The target is an MbcA/ParS/Xre antitoxin family protein.

Target sequence: MKTSQDKNTEKAEKAEIKKATTAGLKASLNILDKWGASTDQAINILQLGRATYFNVKKDPTRANLNNDQIERLSYLLNMHQALRLVFDNPENVYGFMGFENNNEFFNGKKPLDVIATGSFGSLYETFKRIDAMRGAQW

Starting minibinder: MSRREIRIIILIAFRVLLRLEENDGDFIEEAREEARRLRRRIENTGNRFLRRLVDMFEDMIENFEEFIQ

Modelled complex:
């Protein structure tokens, strides 16, 4: 049974989670724009509704993200971080996701098009391939 | 480590990013200390994804303007 104290604690936790996800969402939207993601691609990557996407793009504090969506934000940020470590110029750091890629996994597609299918698996597997480029020199 | 623990680490990183943005970077040394605590917490797990999360967190701290508008 939940007490009055427990309800106040849950409200504070939700508010804190919302503040945190606002920051992650702002960063992720900026990265997607720099990668050249279309509106449809961003919607699929983040698993947002179209109306929600436009609302949060104008005002990220309006976002109410579930756990799956929060994890998607972290993968986007991790991919960006990995690209910054792999490449030493902005054209490649921001352009890689838009280059057709002949790697077996990407199969001639742009990595951006692969993650834009919206499946979590595609996002995760793309992250793994990008991260592996850092470790290729071992 | 559970998916819940992974999510907690993600949310800590996002909260620090928010504080850096709100304070125009004045929180940077406290953010660095938080990153050191997280690295110590996960270092003996051998979990490559958790290491990547802390690496990302450190990068966000040092380059936060590239992650905010």
């Amino acid at each position: 049974m939940k007490t009055s104290q427990d309800k106040n604690t849950e409200k504070a936790e939700k508010a804190e989670i919302k503040k945190a996800t606002t920051a992650g969402l702002k960063a992720s939207l900026n990265i997607l724009d720099k990668w050249g993601a279309s509106t449809d691609q961003a919607i699929n990557i983040l698993q947002l509704g179209r109306a929600t996407y436009f609302n949060v793009k104008k005002d990220p504090t309006r976002a109410n993200l579930n756990n799956d969506q929060i994890e998607r934000l972290s993968y986007l940020l991790n991919m960006h971080q990995a690209l910054r470590l792999v490449f030493d110029n902005p054209e490649n750091v921001y352009g890689f996701m838009g280059f057709e890629n002949n790697n077996e996994f990407f199969n001639g597609k742009k990595p951006l098009d692969v993650i834009a299918t919206g499946s979590f698996g595609s996002l995760y597997e793309t992250f793994k391939r990008i991260d592996a480029m850092r470790g290729a020199q071992w | 480590m559970s998916r819940r623990e992974i999510r907690i680490i993600i949310l800590i990183a996002f909260r620090v990013l928010l504080r850096l943005e709100e304070n125009d970077g004045d929180f940077i040394e406290e953010a660095r200390e938080e990153a050191r605590r997280l690295r110590r917490r996960i270092e003996n797990t051998g979990n490559r994804f958790l290491r990547r999360l802390v690496d990302m967190f450190e990068d966000m701290i040092e380059n936060f303007e590239e992650f905010i508008q």

All structures and binding effects here are model predictions, and experiments might show otherwise.

Step 1 combines F14N, L17K, R52A and L53S. Binder F14 rests against target A20, G24, L73 and L77, while R52 pairs with target D131, hydrogen-bonds to N78 and Q81, and lies against F127 and R134. Both leucines only graze the target. In silico, these mutations should sharply lower affinity. No reliable complex emerges, plausibly because a hydrophobic anchor and a polar network disappear together. The starting design remains the parent, the best design so far and the basis for the next variant.

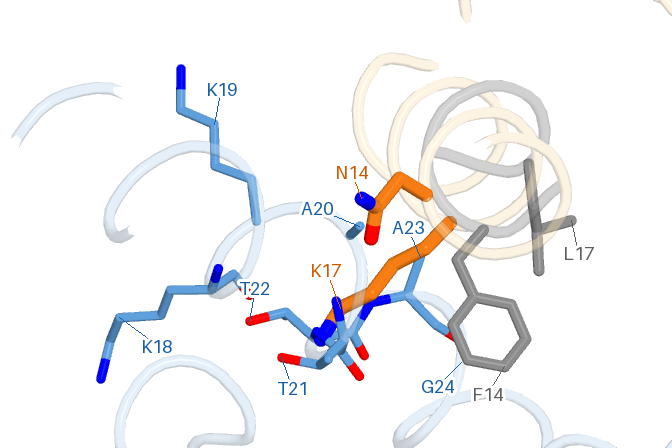
F14N and L17K near target A20, A23 and G24, with old side chains gray, new ones orange and target residues blue. The close-ups each come from a single predicted structure, whose polar contacts are dashed; the description keeps to bonds found in a majority of the models.

Step 2 makes L11V, L17R, R52D and F67Y. Binder L11 contacts target I17 and I70, and F67 contacts target L77 and H80. The change is predicted to hurt binding badly, leaving the binder's placement uncertain. An aspartate facing target D131 may be repelled, although the four effects cannot be separated.

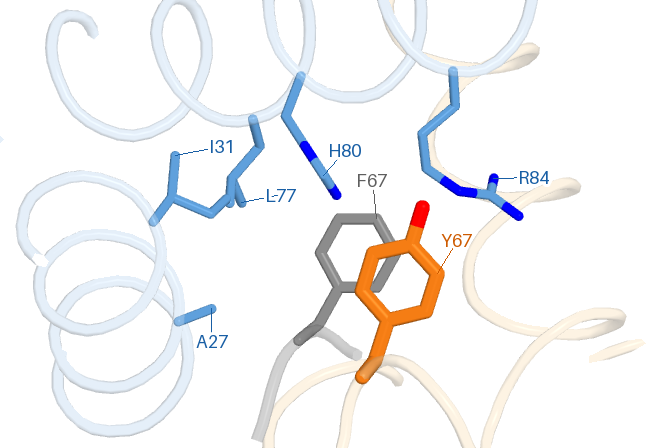
F67Y beside target A27, L77 and H80.

Step 3, E66N, replaces a helix 3 glutamate that forms a salt bridge with target R84. Carrying it, the binder is impaired in modelled binding relative to the parent. N66 makes a backbone hydrogen bond with R84, and some packing is gained elsewhere, but apparently too little to replace the charge pair.

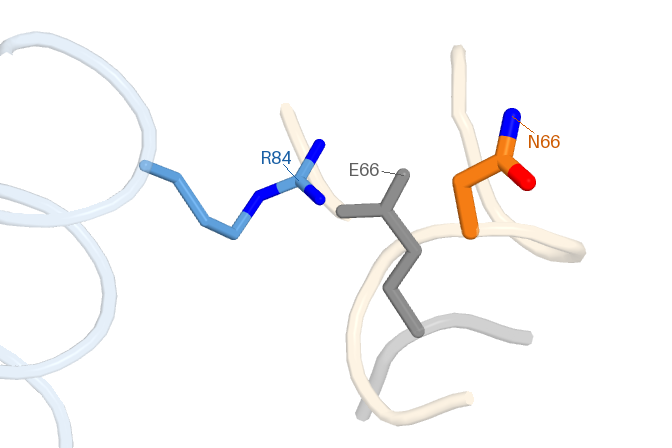
E66N beside target R84.

Step 4 introduces F49L, D59G, N63Y and I68L. Binder F49 lies against target Y75, D59 and N63 meet target R84, and I68 brushes target N30. Our model suggests that the set greatly hinders recognition, with no dependable binding mode. One possible contributor is the glycine, which removes a salt bridge and tends to destabilize helices.

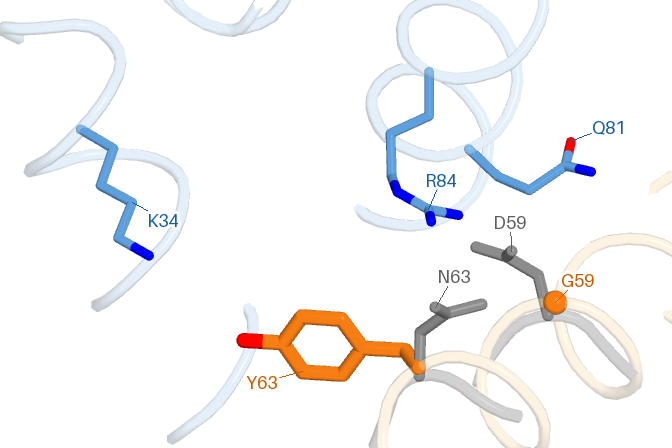
N63Y and D59G near target K34, Q81 and R84.

Step 5 tries R3A, R7E, I10L and R48Q. Binder R3 and R48 pair with target E71 and D131 respectively, R7 hydrogen-bonds to target N67, and I10 touches target E71 and S74. This variant is expected to be a much weaker binder than the parent. Its contacts are unresolved, but removing three arginines probably spoils the match to the target's acidic residues.

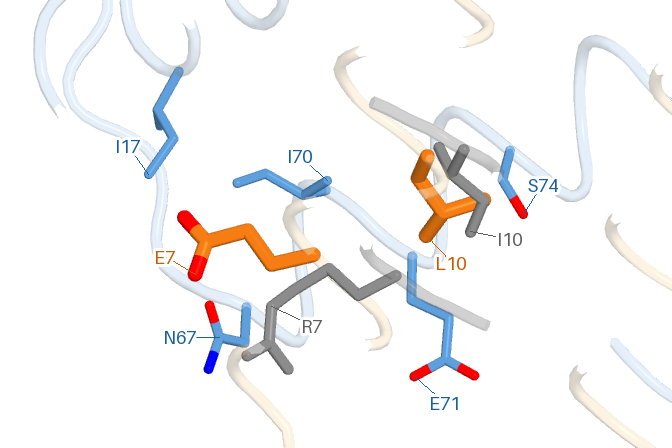
I10L and R7E near target N67, E71 and S74.

Step 6 examines L17E, at a helix 1 position that only skims target A23 and A27. Predicted binding is greatly diminished, and no clear complex forms. Alanines offer a carboxylate nothing in exchange for lost water, which may explain why so light a contact matters.

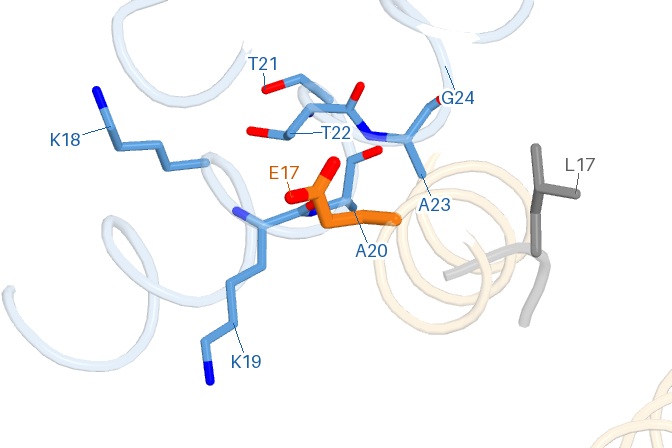
L17E beside the target stretch from K18 to G24.

Step 7 brings L11F, F49S, D59A and F67T, altering contacts with target I17, Y75, R84 and L77 respectively. In silico, affinity should fall steeply. The binder cannot be placed reliably, perhaps because small polar residues cover less surface than the two rings and a salt bridge is lost as well.

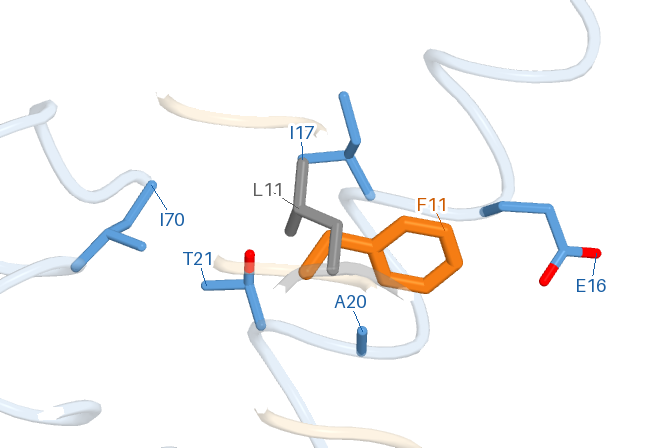
L11F near target I17, A20 and I70.

Step 8 is E21L, in helix 1, where the glutamate lies along target K26 and pairs with its charge. The change is computed to hurt binding severely and yields no settled arrangement. Leucine could still pack against the lysine's carbon chain, so the missing ingredient is probably the negative charge.

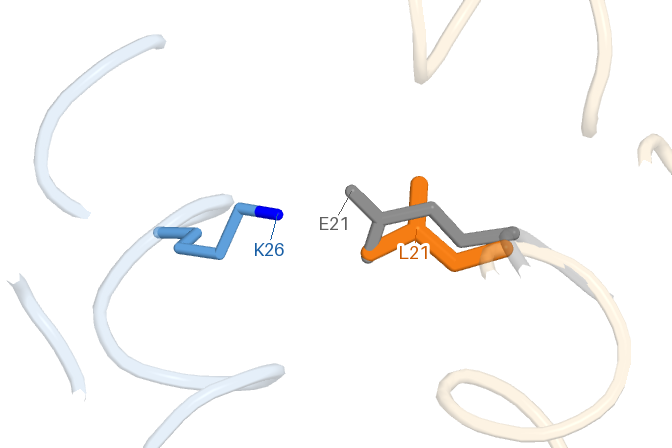
E21L beside target K26.

Step 9 combines R7N, E21M, R52Y and Q69L. The first three positions engage target N67, K26 and the patch around D131, while the terminal Q69 grazes target N30. With these mutations, modelled binding is heavily impaired and the interface is undefined. Losing the salt bridges to K26 and D131 is a likely cause.

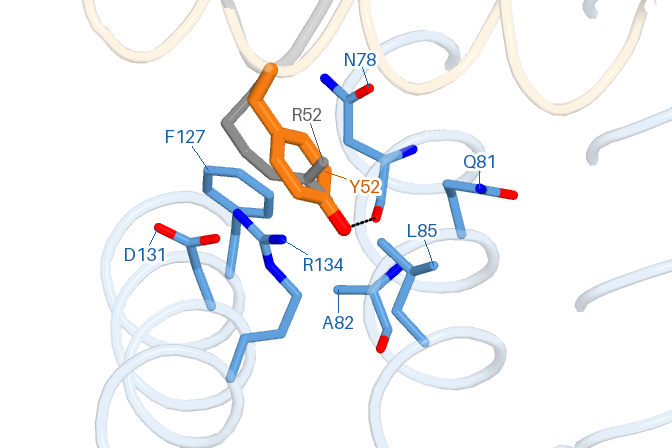
R52Y among target N78, F127, D131 and R134.

Step 10 makes F14V, E21W, E66Y and Q69E, replacing the ring beside target L73, the partners of target K26 and R84, and the light touch on N30. Our model suggests that recognition is strongly hindered. No trustworthy contacts result, but steps 3 and 8 already point to a cost for removing either glutamate.

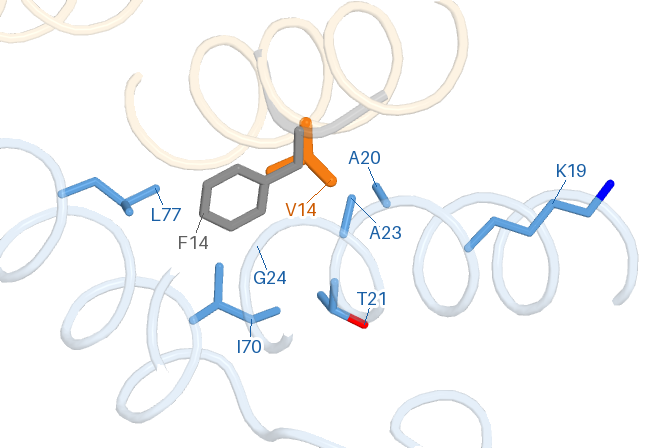
F14V near target A20, G24 and L77.

Step 11 makes F14M alone, in the patch formed by target A20, G24, L73 and L77. The variant is predicted to be a far weaker binder, with no well-defined position on the target. Hydrophobicity alone seems insufficient: the small alanine and glycine probably leave a hollow that a broad, rigid ring fills better than a flexible chain.

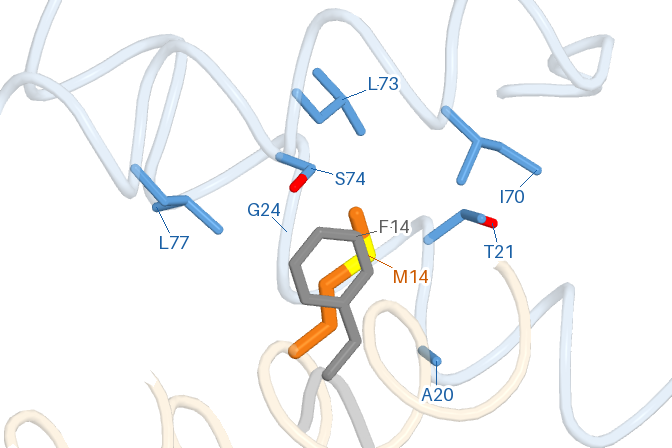
F14M among target A20, G24, L73 and L77.

Step 12 examines L11I, L17Y, D55H and E66W. Binder L11 meets target I17 and I70, L17 and D55 skim target A23 and R134 respectively, and E66 pairs with target R84. Computed binding is much diminished, and the docking is uncertain. Added bulk may compound the loss of the salt bridge.

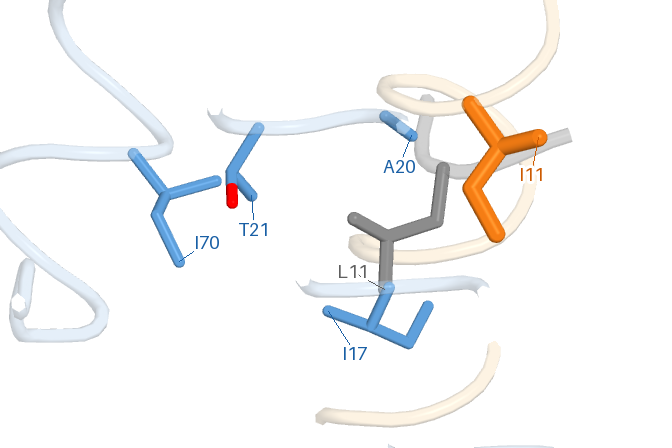
L11I near target I17, A20 and I70.

Step 13, E66Y, puts an aromatic ring in place of that same partner of target R84. In silico, this should lower affinity. Y66 finds no lasting contact, and binder L18 loses its packing against target A23. With both an amide and a ring falling short, position 66 appears to need its charge.

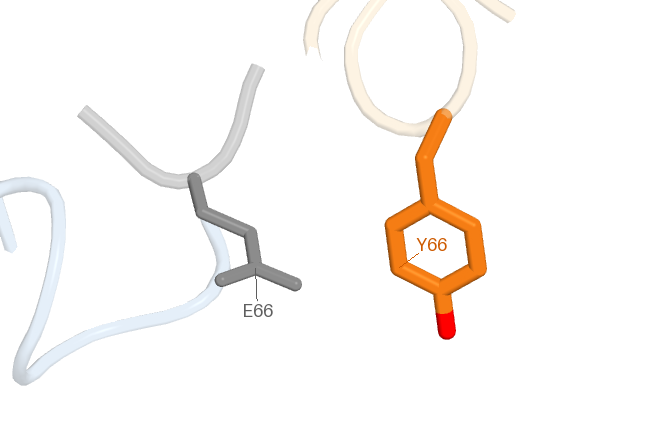
E66Y, with no target residue close enough to be drawn.

Step 14 makes F67Y alone, near the end of helix 3, where the ring lies against target L77 and H80. The change is predicted to help binding greatly, and this variant becomes the parent. Y67 keeps both partners, while binder L18 loses its contact with target A23, so the contacts do not explain the gain. A hydroxyl may simply suit these partly polar surroundings. In step 2, the accompanying mutations evidently masked the benefit.

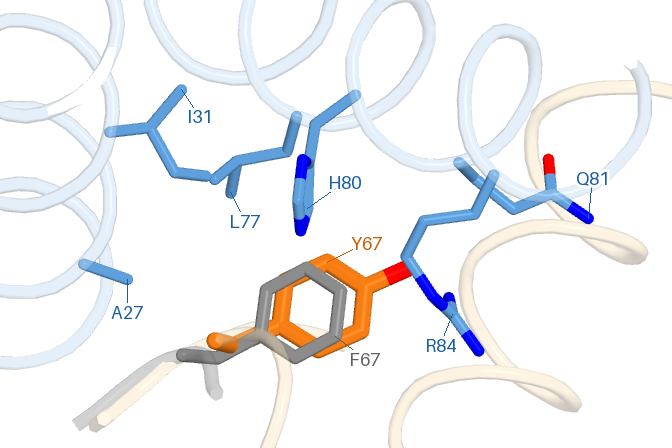
F67Y among target A27, L77, H80 and R84.

Step 15 adds R3M, F14I, M56H and I68L. Binder M56 covers target L77 and N78, while R3, F14 and I68 face target E71, the G24 hollow and N30 respectively. Relative to the new parent, the binder is severely impaired in predicted binding and has no convincing placement. Disturbing two hydrophobic neighbors of target L77 while removing a salt bridge could account for this.

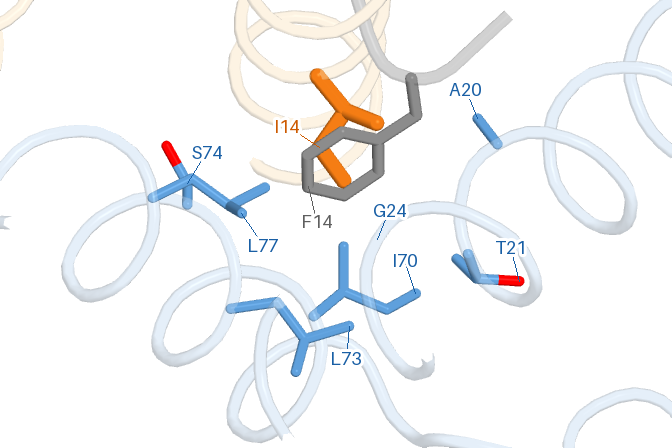
F14I among target A20, G24, L73 and L77.

Step 16 introduces R7M, R15G, L18D and I68L. Binder R7 hydrogen-bonds to target N67, L18 leans on target K19, R15 grazes target E16 and A20, and I68 brushes target N30. Our model suggests that the set enhances recognition, and all four mutations join F67Y in the parent.

M7 gives up the hydrogen bond but packs against both target N67 and I70. D18 stays against target K19, while G15 and L68 make only light contact. Elsewhere, binder D59 and N63 gain packing on target R84 as E66 loses it, a backbone hydrogen bond of E66 shifts from target H80 to K34, and M60 leaves target L77. Hydrophobic contact with I70 and a negative charge near K19 may both help, but no single mutation can be credited.

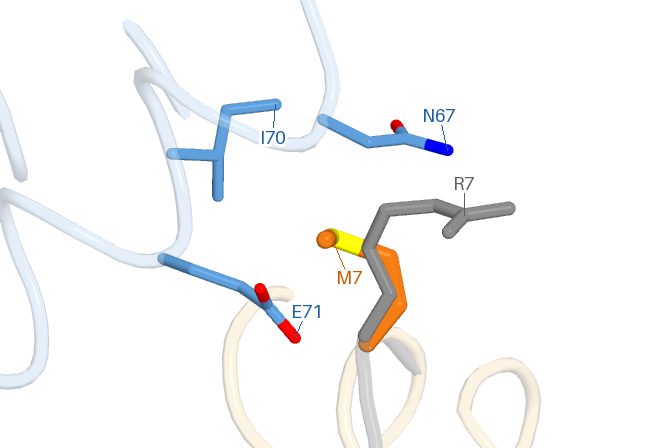
R7M beside target N67, I70 and E71.

Step 17 tries R3A, F14L, D59V and E66D. Binder R3 pairs with target E71, F14 fills the hollow, and both acids pair with target R84, with E66 also hydrogen-bonding to target K34, H80 and Y94. The variant is expected to bind far more weakly than its parent, and its geometry is unresolved. Loss of the ring is a plausible cause, and a shorter acid at 66 may not reach all its partners.

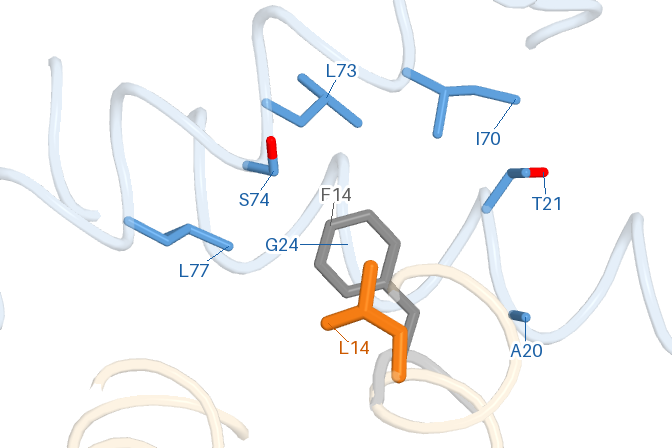
F14L among target A20, G24, L73 and L77.

Step 18 examines R3E, E22D, R52E and D59E, at positions that form salt bridges with target E71, K19, D131 and R84 respectively. Predicted binding is sharply diminished, with no credible complex, so the parent stands. The two charge reversals likely set acid against acid.

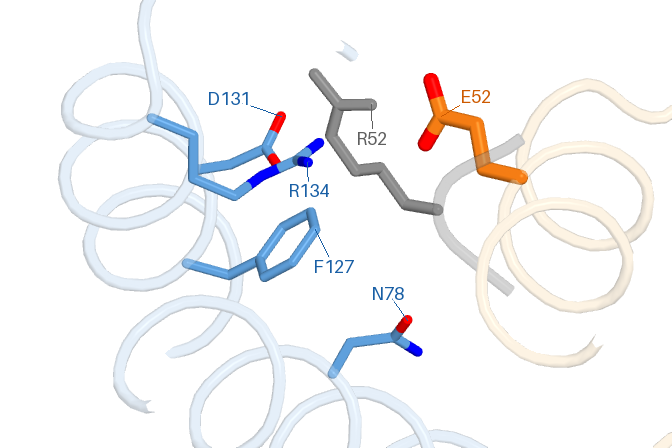
R52E near target N78, F127, D131 and R134.

The best design comes from step 16. It carries R7M, R15G, L18D, F67Y and I68L, has a confidently modelled interface, and is predicted to bind far better than the start.

Final sequence: MSRREIMIIILIAFGVLDRLEENDGDFIEEAREEARRLRRRIENTGNRFLRRLVDMFEDMIENFEEYLQ

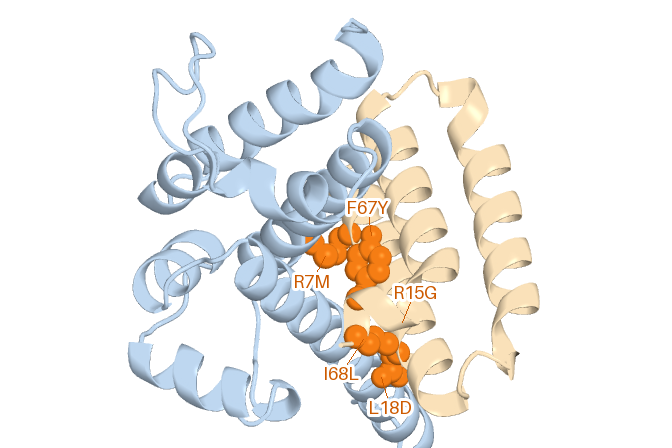
The final complex, with the target pale blue, the binder pale orange and side chains that differ from the start as orange spheres.

For this target, the predictions favor a hydrophobic center built from binder helices 1 and 3. It has phenylalanine at 14 over target A20, G24, L73 and L77, and tyrosine at 67 against target L77 and H80. Nonpolar binder residues at 7, 10, 11, 17, 49 and 56 extend this surface, although of these only 17 is tested alone.

Around that center, they favor complementary charges: glutamates at 21 and 66 for target K26 and R84 and, on the weaker evidence of combined mutations, aspartate at 59 for target R84 and arginines at 3 and 52 for target E71 and D131. They disfavor replacing the ring at 14 with a nonaromatic side chain, putting a charge at 17, and neutralizing or reversing these charge pairs.